# Fitting a nanobody to a polysaccharide deacetylase

A surface that mixes oily side chains with arginines poses two chemical problems. Its nonpolar parts need close-fitting cover from water, while its charged groups need either polar partners or room to stay solvated. Here that surface belongs to a polysaccharide deacetylase family protein from Bacteroidota, possibly one domain of it, and the binder is a nanobody. All the complexes are computer models, and all binding outcomes are predictions drawn from them.

Target: MYLVRTPAPVSWLYPKLLWHGDRDRKVVYLTFDDGPVPEATPWVLDRLASHGAQATFFCVGSNADAYPELVERIRAEGHGIGGHTWDHRNGRKEQDRAYFRSVISCQNALATHLFRPPYGRLNRHQMHLLSRRYCIVMWDVLSGDFDARCSPDRCARNVLFHARNGSIVVFHDSVKAWPRLREALPRVLTDLQEQGYSFEALPGSTTDLPDSFQASMPPTRS

Starting nanobody: QVQLQESGGGLVQAGGSLRLSCAASGRTFSILNMGWFRQAPGKEREFVATIAWSDDITYYTDSVKGRFTISRDNAKNTVYLQMNSLKPDDTAVYYCAAFAFGDGDDDSFGITGYWGQGTQVTVSS

Structure prediction before any mutation:
Amino acid sequence: MYLVRTPAPVSWLYPKLLWHGDRDRKVVYLTFDDGPVPEATPWVLDRLASHGAQATFFCVGSNADAYPELVERIRAEGHGIGGHTWDHRNGRKEQDRAYFRSVISCQNALATHLFRPPYGRLNRHQMHLLSRRYCIVMWDVLSGDFDARCSPDRCARNVLFHARNGSIVVFHDSVKAWPRLREALPRVLTDLQEQGYSFEALPGSTTDLPDSFQASMPPTRS
Amino acid sequence: QVQLQESGGGLVQAGGSLRLSCAASGRTFSILNMGWFRQAPGKEREFVATIAWSDDITYYTDSVKGRFTISRDNAKNTVYLQMNSLKPDDTAVYYCAAFAFGDGDDDSFGITGYWGQGTQVTVSS
């Protein structure tokens, strides 16, 4: 069973991964995986625009290749773009060479240093090598919109109850998530904005990240 | 599926010591990150200590540094919390937790968490 909120010890044990932004800024980083697709992605873009919000889209390379006009719209409207492998591979199921080719092909086609592994799955070797070249973006809060057992109301409440300053929040602009996304996202945007949150895209380069963007506790050796 | 079984709690006088154990059964533990949390009456559950399975890295909350030591025995699939110089403020239910990050070869999304039922630690003044 997946956790809706990432426990702080997990982020401390994996400091090379990006789990959240600055906890002193009242900003939520909405992220959308698995797109672009013709129905969900334009609809998400319309909802973000109506709230003056920006977000980050982790695109599957084959989808970006099929719908380049949607990728251009994401860029033109000021959102961030990250890669999500070319073909949505699970890093735990793939030989590393095939996995790296899928990741690199997607990252190069999208011209991005931001990467999110499909399913959140990496082995240690993949994590080590990819983190030298890319900012590997994980999350603070899962909406659960990918989960057909989760009601749209539960998806909205997952975000509204757990999001806090600097949270990276996962939604999916996909056909699978559409039934929950279409009801949950407008509530999340309205209610977090009423609480005083702004919505920003993740920085596009690791060289642009301030030192305090993700505070991590130094390792203590036993 | 992973099952966690805590033991070693009890009543102890201030300044004393206890050793908590968390035996884990089920799937392999070579990929589990382990930790201890505690919950005092009327308070939220708080982090105490954690140990990475892959890198021998440990973290402690500030109030227990120097007094508590987390360790693991891979042959027994067990994590320990050695608690020395106990204070009344350490009184709580102590929970063992395990977090499976990136460990499955299934298509499950996210991070899976497992919790024990807890063991009571009471420190008398």

Numbering is sequential along each chain and follows no antibody scheme. The binder's CDR2 loop and nearby framework cover a target helix bearing Pro9, Trp12 and Leu13. Its long, acidic CDR3 reaches target Arg121 and an aromatic patch around Tyr119 and Trp139. Every swap is made in the binder, and each trial is compared with the baseline, the best design so far.

## Trial 1: Phe99 to Ile, Asp106 to Ser, Ser108 to Lys

The predicted binding call for these swaps is a large loss. In the baseline CDR3, Phe99 rests on target Leu3, Pro7 and Val10, while Asp106 and Ser108 both engage target Arg121. Removing an acid and adding a base near that arginine may be unfavorable, but the variant has no reliable pose to inspect. The baseline stays.

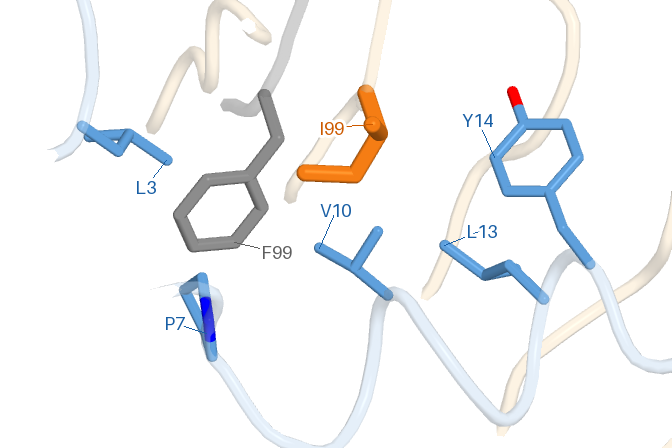
Phe99 to Ile beside target Leu3, Pro7 and Val10, with the old side chain gray, the new one orange and target residues blue. These views use one predicted model apiece and draw its polar contacts as dashes; the description keeps to bonds found in a majority of the models.

## Trial 2: Phe101 to Met, Gly104 to Tyr, Ser108 to Asp

With these CDR3 swaps, the complex is expected to be less stable. Met101 keeps target Tyr14, Leu17 and Trp19 but lacks the ring's contacts with Met127 and Met138. Tyr104 only grazes target Arg92, and Asp108 retains the backbone hydrogen bond to Arg121. Binder Asp103 also loses its salt bridge, so both packing and charge pairing may suffer. None is kept.

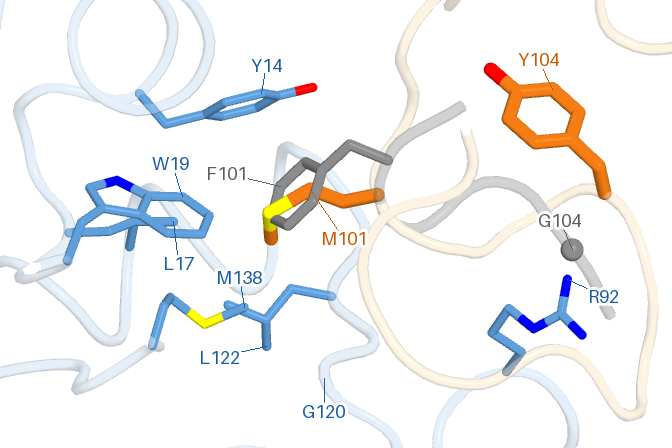
Phe101 to Met and Gly104 to Tyr, with target Tyr14, Trp19, Arg92 and Met138.

## Trial 3: Asp103 to Phe, Ser108 to Lys, Ile111 to Val

For this set, predicted binding is much lower, and no dependable pose emerges. Phe103 cannot replace the salt bridge to target Arg121, Lys108 again brings positive charge nearby, and valine shortens a side chain that lay against target Thr6, Trp19 and Trp139. Any could contribute, and all are dropped.

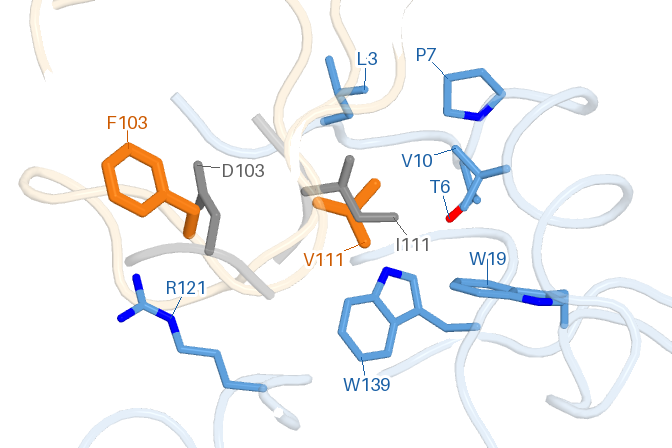
Ile111 to Val and Asp103 to Phe, with target Trp19, Arg121 and Trp139.

## Trial 4: Gly102 to Pro, Asp103 to Arg

The computed call is a large loss, again without a trustworthy pose. Proline restricts a CDR3 backbone that hydrogen-bonded to target Arg92, and Arg103 puts a like charge where Arg121 had an acidic partner. Strain and repulsion are both plausible. The starting design remains the baseline.

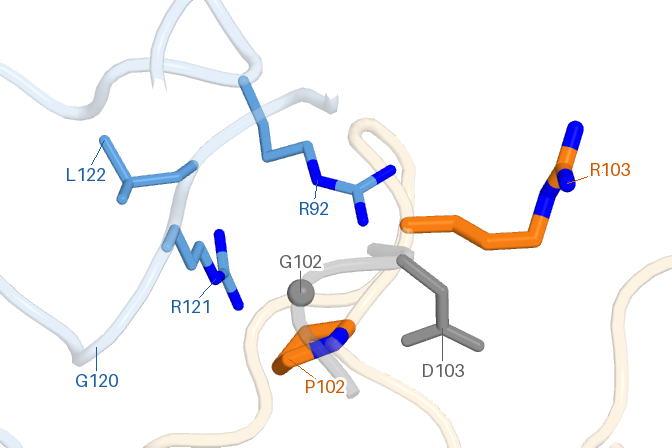
Gly102 to Pro and Asp103 to Arg near target Arg92 and Arg121.

## Trial 5: Leu32 to Ile, Tyr59 to Leu, Asp107 to Gln

Assuming the binder acquires these swaps, the modelled complex is more stable. In CDR1, Leu32 had no lasting contact, whereas Ile32 packs against target Val10 and Tyr14 and makes a backbone hydrogen bond to Tyr14. Leu59 in CDR2 gives up tyrosine's hydrogen bond but still covers target Trp12 and Leu13. Gln107 forfeits the bonds to target Asn90 and Lys93, and binder Phe101 shifts toward target Gly120.

The new nonpolar contact may outweigh the polar losses, though no swap is isolated. All three enter the baseline.

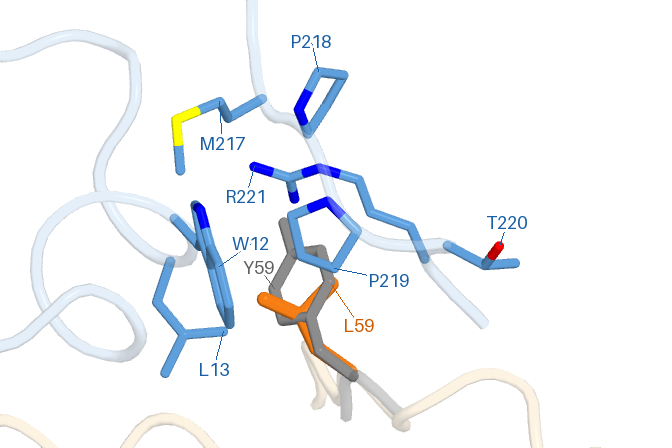
Tyr59 to Leu beside target Trp12, Leu13 and Arg221.

## Trial 6: Ala52 to Ser, Phe99 to Tyr, Phe109 to Pro

Predicted binding is about steady. Ser52, like alanine, merely brushes target Leu13. Tyr99 keeps target Val10 and trades Leu3 and Pro7 for Pro9. Pro109 keeps target Tyr119 and meets Phe146, but loses Trp139, Leu142, Val170 and His172. The contacts do not explain why shedding so much packing costs so little. The baseline is unchanged.

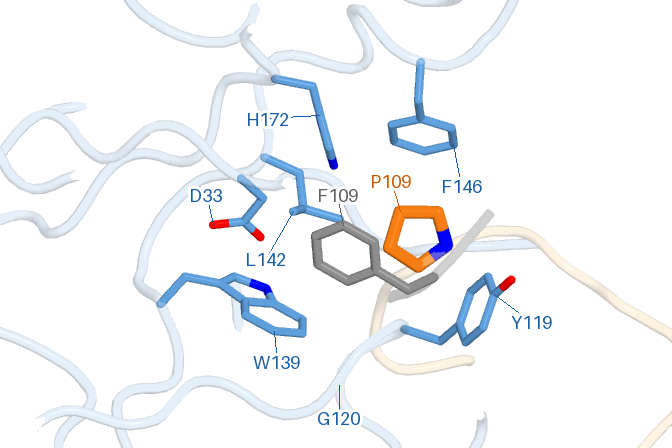
Phe109 to Pro among target Tyr119, Trp139, Leu142 and Phe146.

## Trial 7: Leu59 to Tyr, Phe99 to Tyr, Ser108 to Gly

The predicted call is a large loss, with no credible pose. Both tyrosines have appeared in designs that docked, which casts suspicion on Gly108. Serine only skimmed target Tyr119 and Arg121, so glycine might act by loosening CDR3, although the combination itself could be responsible. The swaps are discarded.

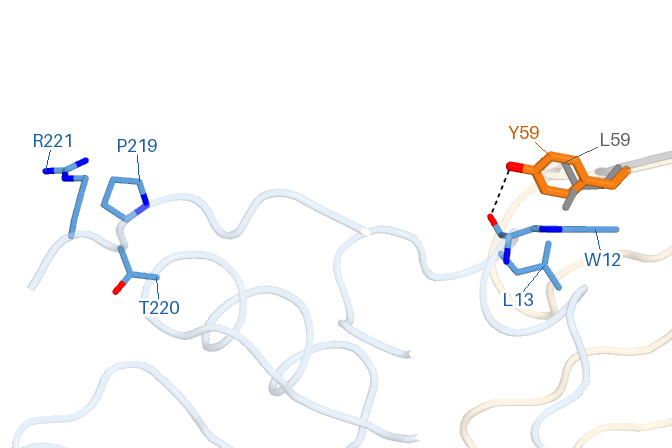
Leu59 to Tyr, with target Trp12, Leu13 and Arg221.

## Trial 8: Phe29 to Asn, Ala52 to Val

With this pair, the complex is expected to be less stable. Asn29 in CDR1 loses the backbone hydrogen bond that Phe29 made to target Arg92. Val52 presses more closely on target Leu13 than alanine did, but that extra packing apparently does not compensate, or brings crowding of its own. Neither is kept.

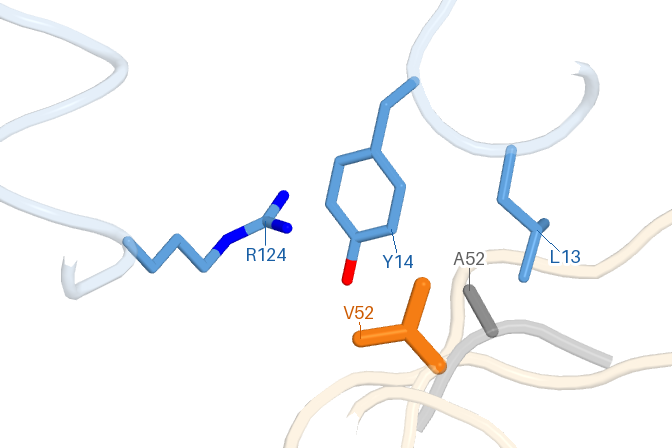
Ala52 to Val beside target Leu13, Tyr14 and Arg124.

## Trial 9: Asp105 to Glu, Ile111 to Met

For these swaps, computed binding is lower. Neither acid at 105 holds a target contact. Met111 preserves the backbone pairing with target Leu3 and the packing on Trp139, but exchanges Trp19 for Thr6 and Val10. A branched, less flexible isoleucine may fit better against the tryptophans. The baseline holds.

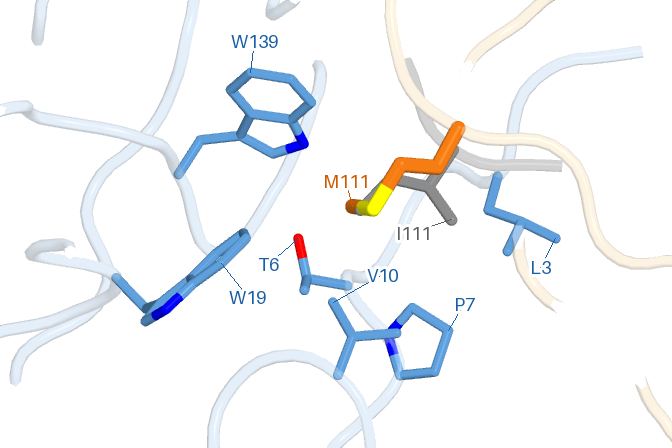
Ile111 to Met among target Leu3, Val10, Trp19 and Trp139.

## Trial 10: Leu59 to Tyr, Gly104 to Asp, Asp105 to Ala

The predicted call is essentially no change. Tyr59 regains its hydrogen bond to the backbone of target Trp12, Asp104 forms a salt bridge with Arg121, and position 105 stays out of contact. Such polar bonds may only repay the cost of displacing water. These swaps are not adopted.

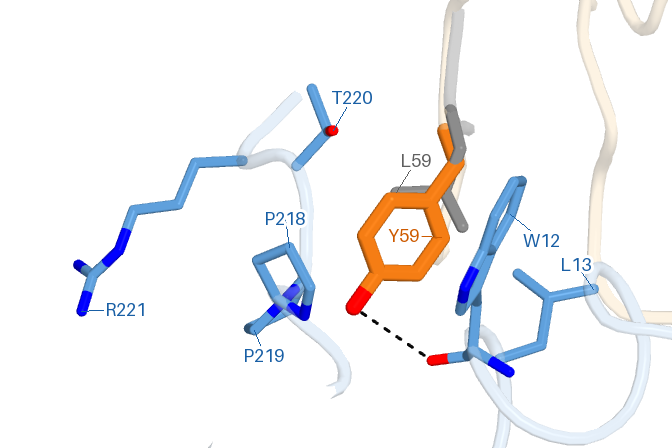
Leu59 to Tyr near target Trp12, Leu13 and Thr220.

## Trial 11: Phe101 to Tyr, Ser108 to Met, Gly110 to Ala

Given these CDR3 swaps, the modelled complex is far less stable. Tyr101 keeps target Arg121 but loses Arg92 and Gly120. Met108 gains packing on target Tyr119 and Phe146, and Ala110 on Tyr2. The contacts alone do not account for so large a drop; the loop may need glycine's backbone freedom or a small residue at 108. All are set aside.

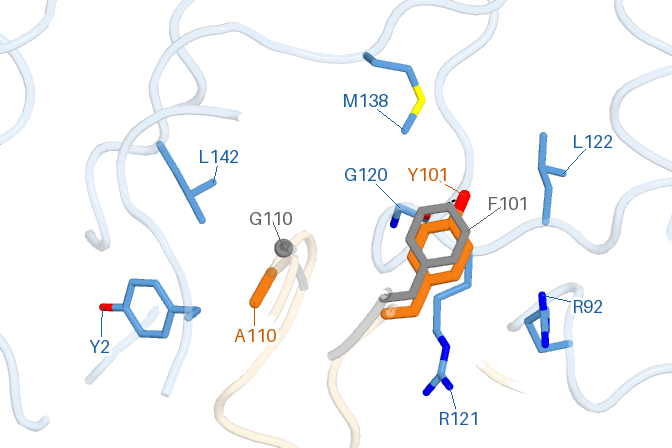
Phe101 to Tyr and Gly110 to Ala, with target Tyr2, Arg92 and Arg121.

## Trial 12: Phe29 to Trp, Asn33 to Leu

For this CDR1 pair, predicted binding is roughly steady. Trp29 lies against target Arg92 in place of a backbone hydrogen bond. Leu33 extends asparagine's contact with target Leu13 to Pro9 and Val10. The added nonpolar bulk brings no net benefit, and the baseline stays.

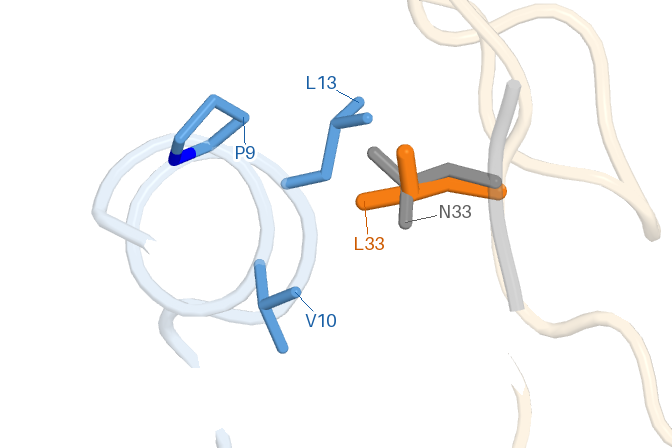
Asn33 to Leu beside target Pro9, Val10 and Leu13.

## Trial 13: Thr58 to Ser, Leu59 to Ile

The computed call for these CDR2 swaps is a gain. Ser58 keeps threonine's hydrogen bonds to target Ser222 and adds another through its backbone. Ile59 retains target Trp12, Leu13 and Arg221 and also reaches Pro219. Together they may seat this stretch more snugly between the target's helix and C-terminal tail. Both join the baseline.

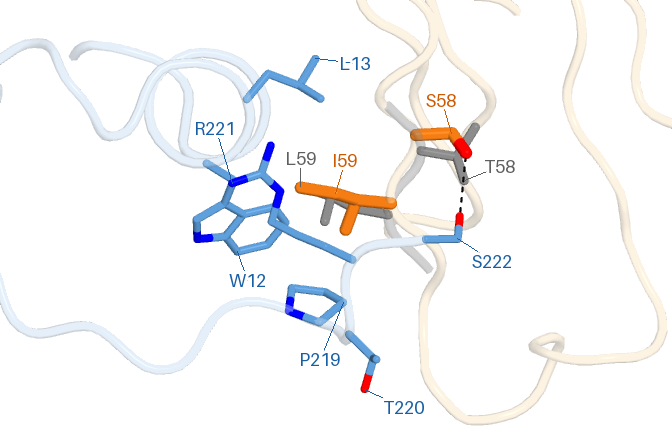
Leu59 to Ile and Thr58 to Ser, with target Trp12, Leu13, Pro219 and Ser222.

## Trial 14: Asn33 to Ala, Phe99 to Tyr, Gln107 to Asp

Assuming the binder takes these swaps, the complex is predicted to be more stable. Tyr99 adds target Pro9 to Leu3, Pro7 and Val10. Ala33 draws back from target Leu13, and neighboring binder Ile32 picks up Val10. The restored Asp107 loses glutamine's hydrogen bond to target Lys176 and finds no regular partner.

Removing an amide from a nonpolar surface may help the ring settle. Tyr99 brought no gain in its earlier combinations, so credit stays with the set, which becomes the baseline.

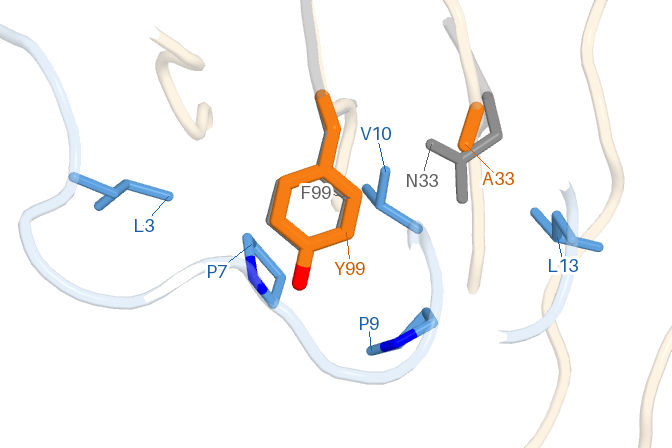
Phe99 to Tyr and Asn33 to Ala against target Pro7, Pro9, Val10 and Leu13.

## Trial 15: Ile57 to Asn, Phe101 to Tyr, Asp103 to Ser

Modelled binding is about steady. Asn57 in CDR2 still touches target Leu13 and adds a hydrogen bond to its backbone, while binder Asp55 loses its salt bridge with target Arg124. Tyr101 exchanges target Met138 for Arg92. Asp103 has no stable contact in this baseline, which may explain why serine is tolerated. Nothing is carried forward.

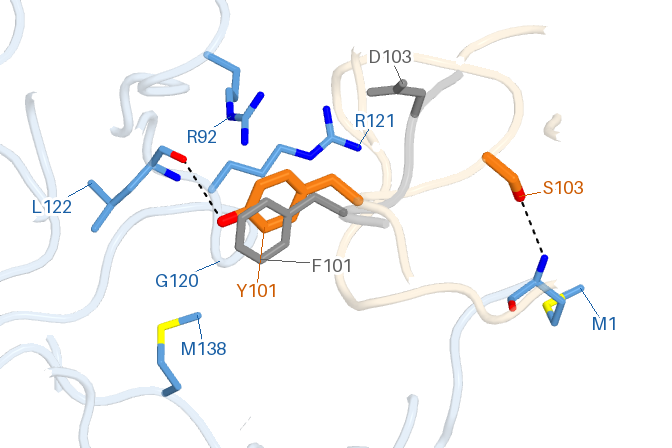
Phe101 to Tyr and Asp103 to Ser near target Arg92, Arg121 and Met138.

## Trial 16: Ile59 to Tyr, Phe101 to Tyr

The predicted call is no appreciable change. Tyr59 covers target Trp12 and Leu13 but loses Pro218 and Arg221. Tyr101 again trades target Met138 for Arg92, and hydrogen-bonds to the backbone of Leu122. The changes may offset each other, and Tyr101 alone seems an unlikely cause of the drop in trial 11. The baseline stands.

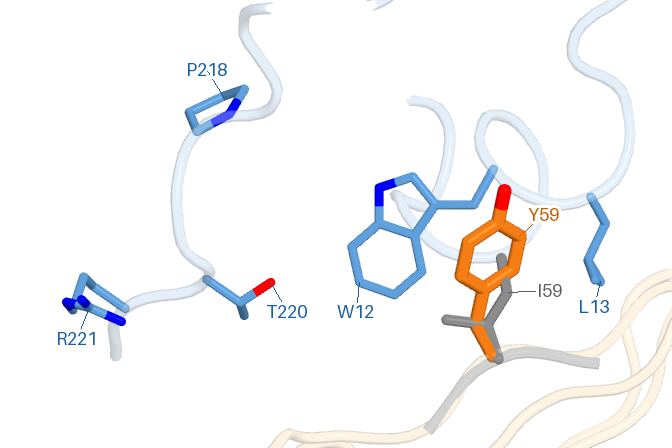
Ile59 to Tyr, with target Trp12, Leu13, Pro218 and Arg221.

## Trial 17: Ala33 to Phe, Phe101 to Trp, Gly110 to Val

With these swaps, the complex is expected to be far less stable, and no convincing pose is found. Each adds bulk: at 33 beside target Leu13, at 101 against Gly120, Arg121 and Met138, and at 110 near Tyr119 and Trp139. Crowding or a distorted CDR3 is plausible. None is kept.

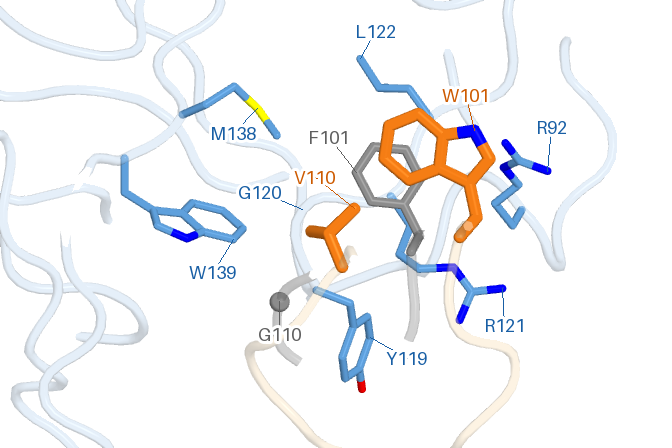
Phe101 to Trp and Gly110 to Val, with target Tyr119, Arg121, Met138 and Trp139.

## The resulting design

The best design comes from trial 14, with a confidently modelled interface and predicted binding far better than the start. Its net swaps are Leu32 to Ile, Asn33 to Ala, Thr58 to Ser, Tyr59 to Ile and Phe99 to Tyr.

Final nanobody: QVQLQESGGGLVQAGGSLRLSCAASGRTFSIIAMGWFRQAPGKEREFVATIAWSDDISIYTDSVKGRFTISRDNAKNTVYLQMNSLKPDDTAVYYCAAYAFGDGDDDSFGITGYWGQGTQVTVSS

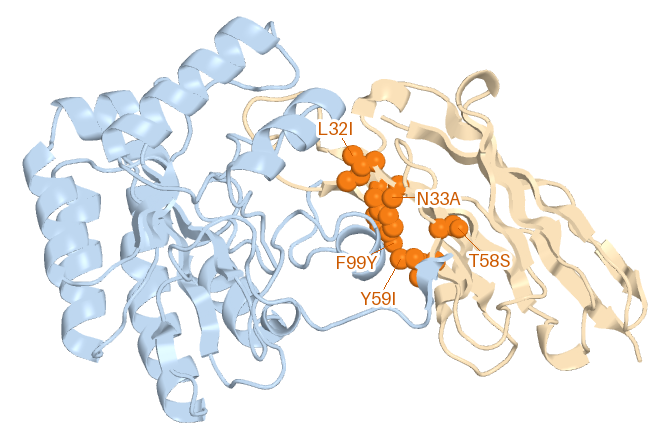
The final complex, with the target pale blue, the binder pale orange and side chains that differ from the start as orange spheres.

## What this target wants

The predictions favor fitted nonpolar cover over the target's Pro9 to Tyr14 stretch. Binder Ile32, Phe47, Thr50, Ile57, Ile59 and the ring of Tyr99 supply it, with small alanines at 33 and 52. Alongside, binder Ser58 and Tyr60 pair their backbones with target Ser222 and Thr220, and Asp55 offers an acid to Arg124.

In CDR3, the models favor phenylalanine at 101, with tyrosine tolerated, and isoleucine at 111 against target Trp19 and Trp139. Phe109 covers the aromatic patch, although one combination tolerates proline there. Extra salt bridges or packing contacts do not reliably improve predicted binding.

The predictions argue against positive charge near target Arg121, proline at binder position 102, and replacing Ser108 or Gly110. Every set containing such a swap fares worse, but none isolates it, so these remain cautions about the loop's charge and shape.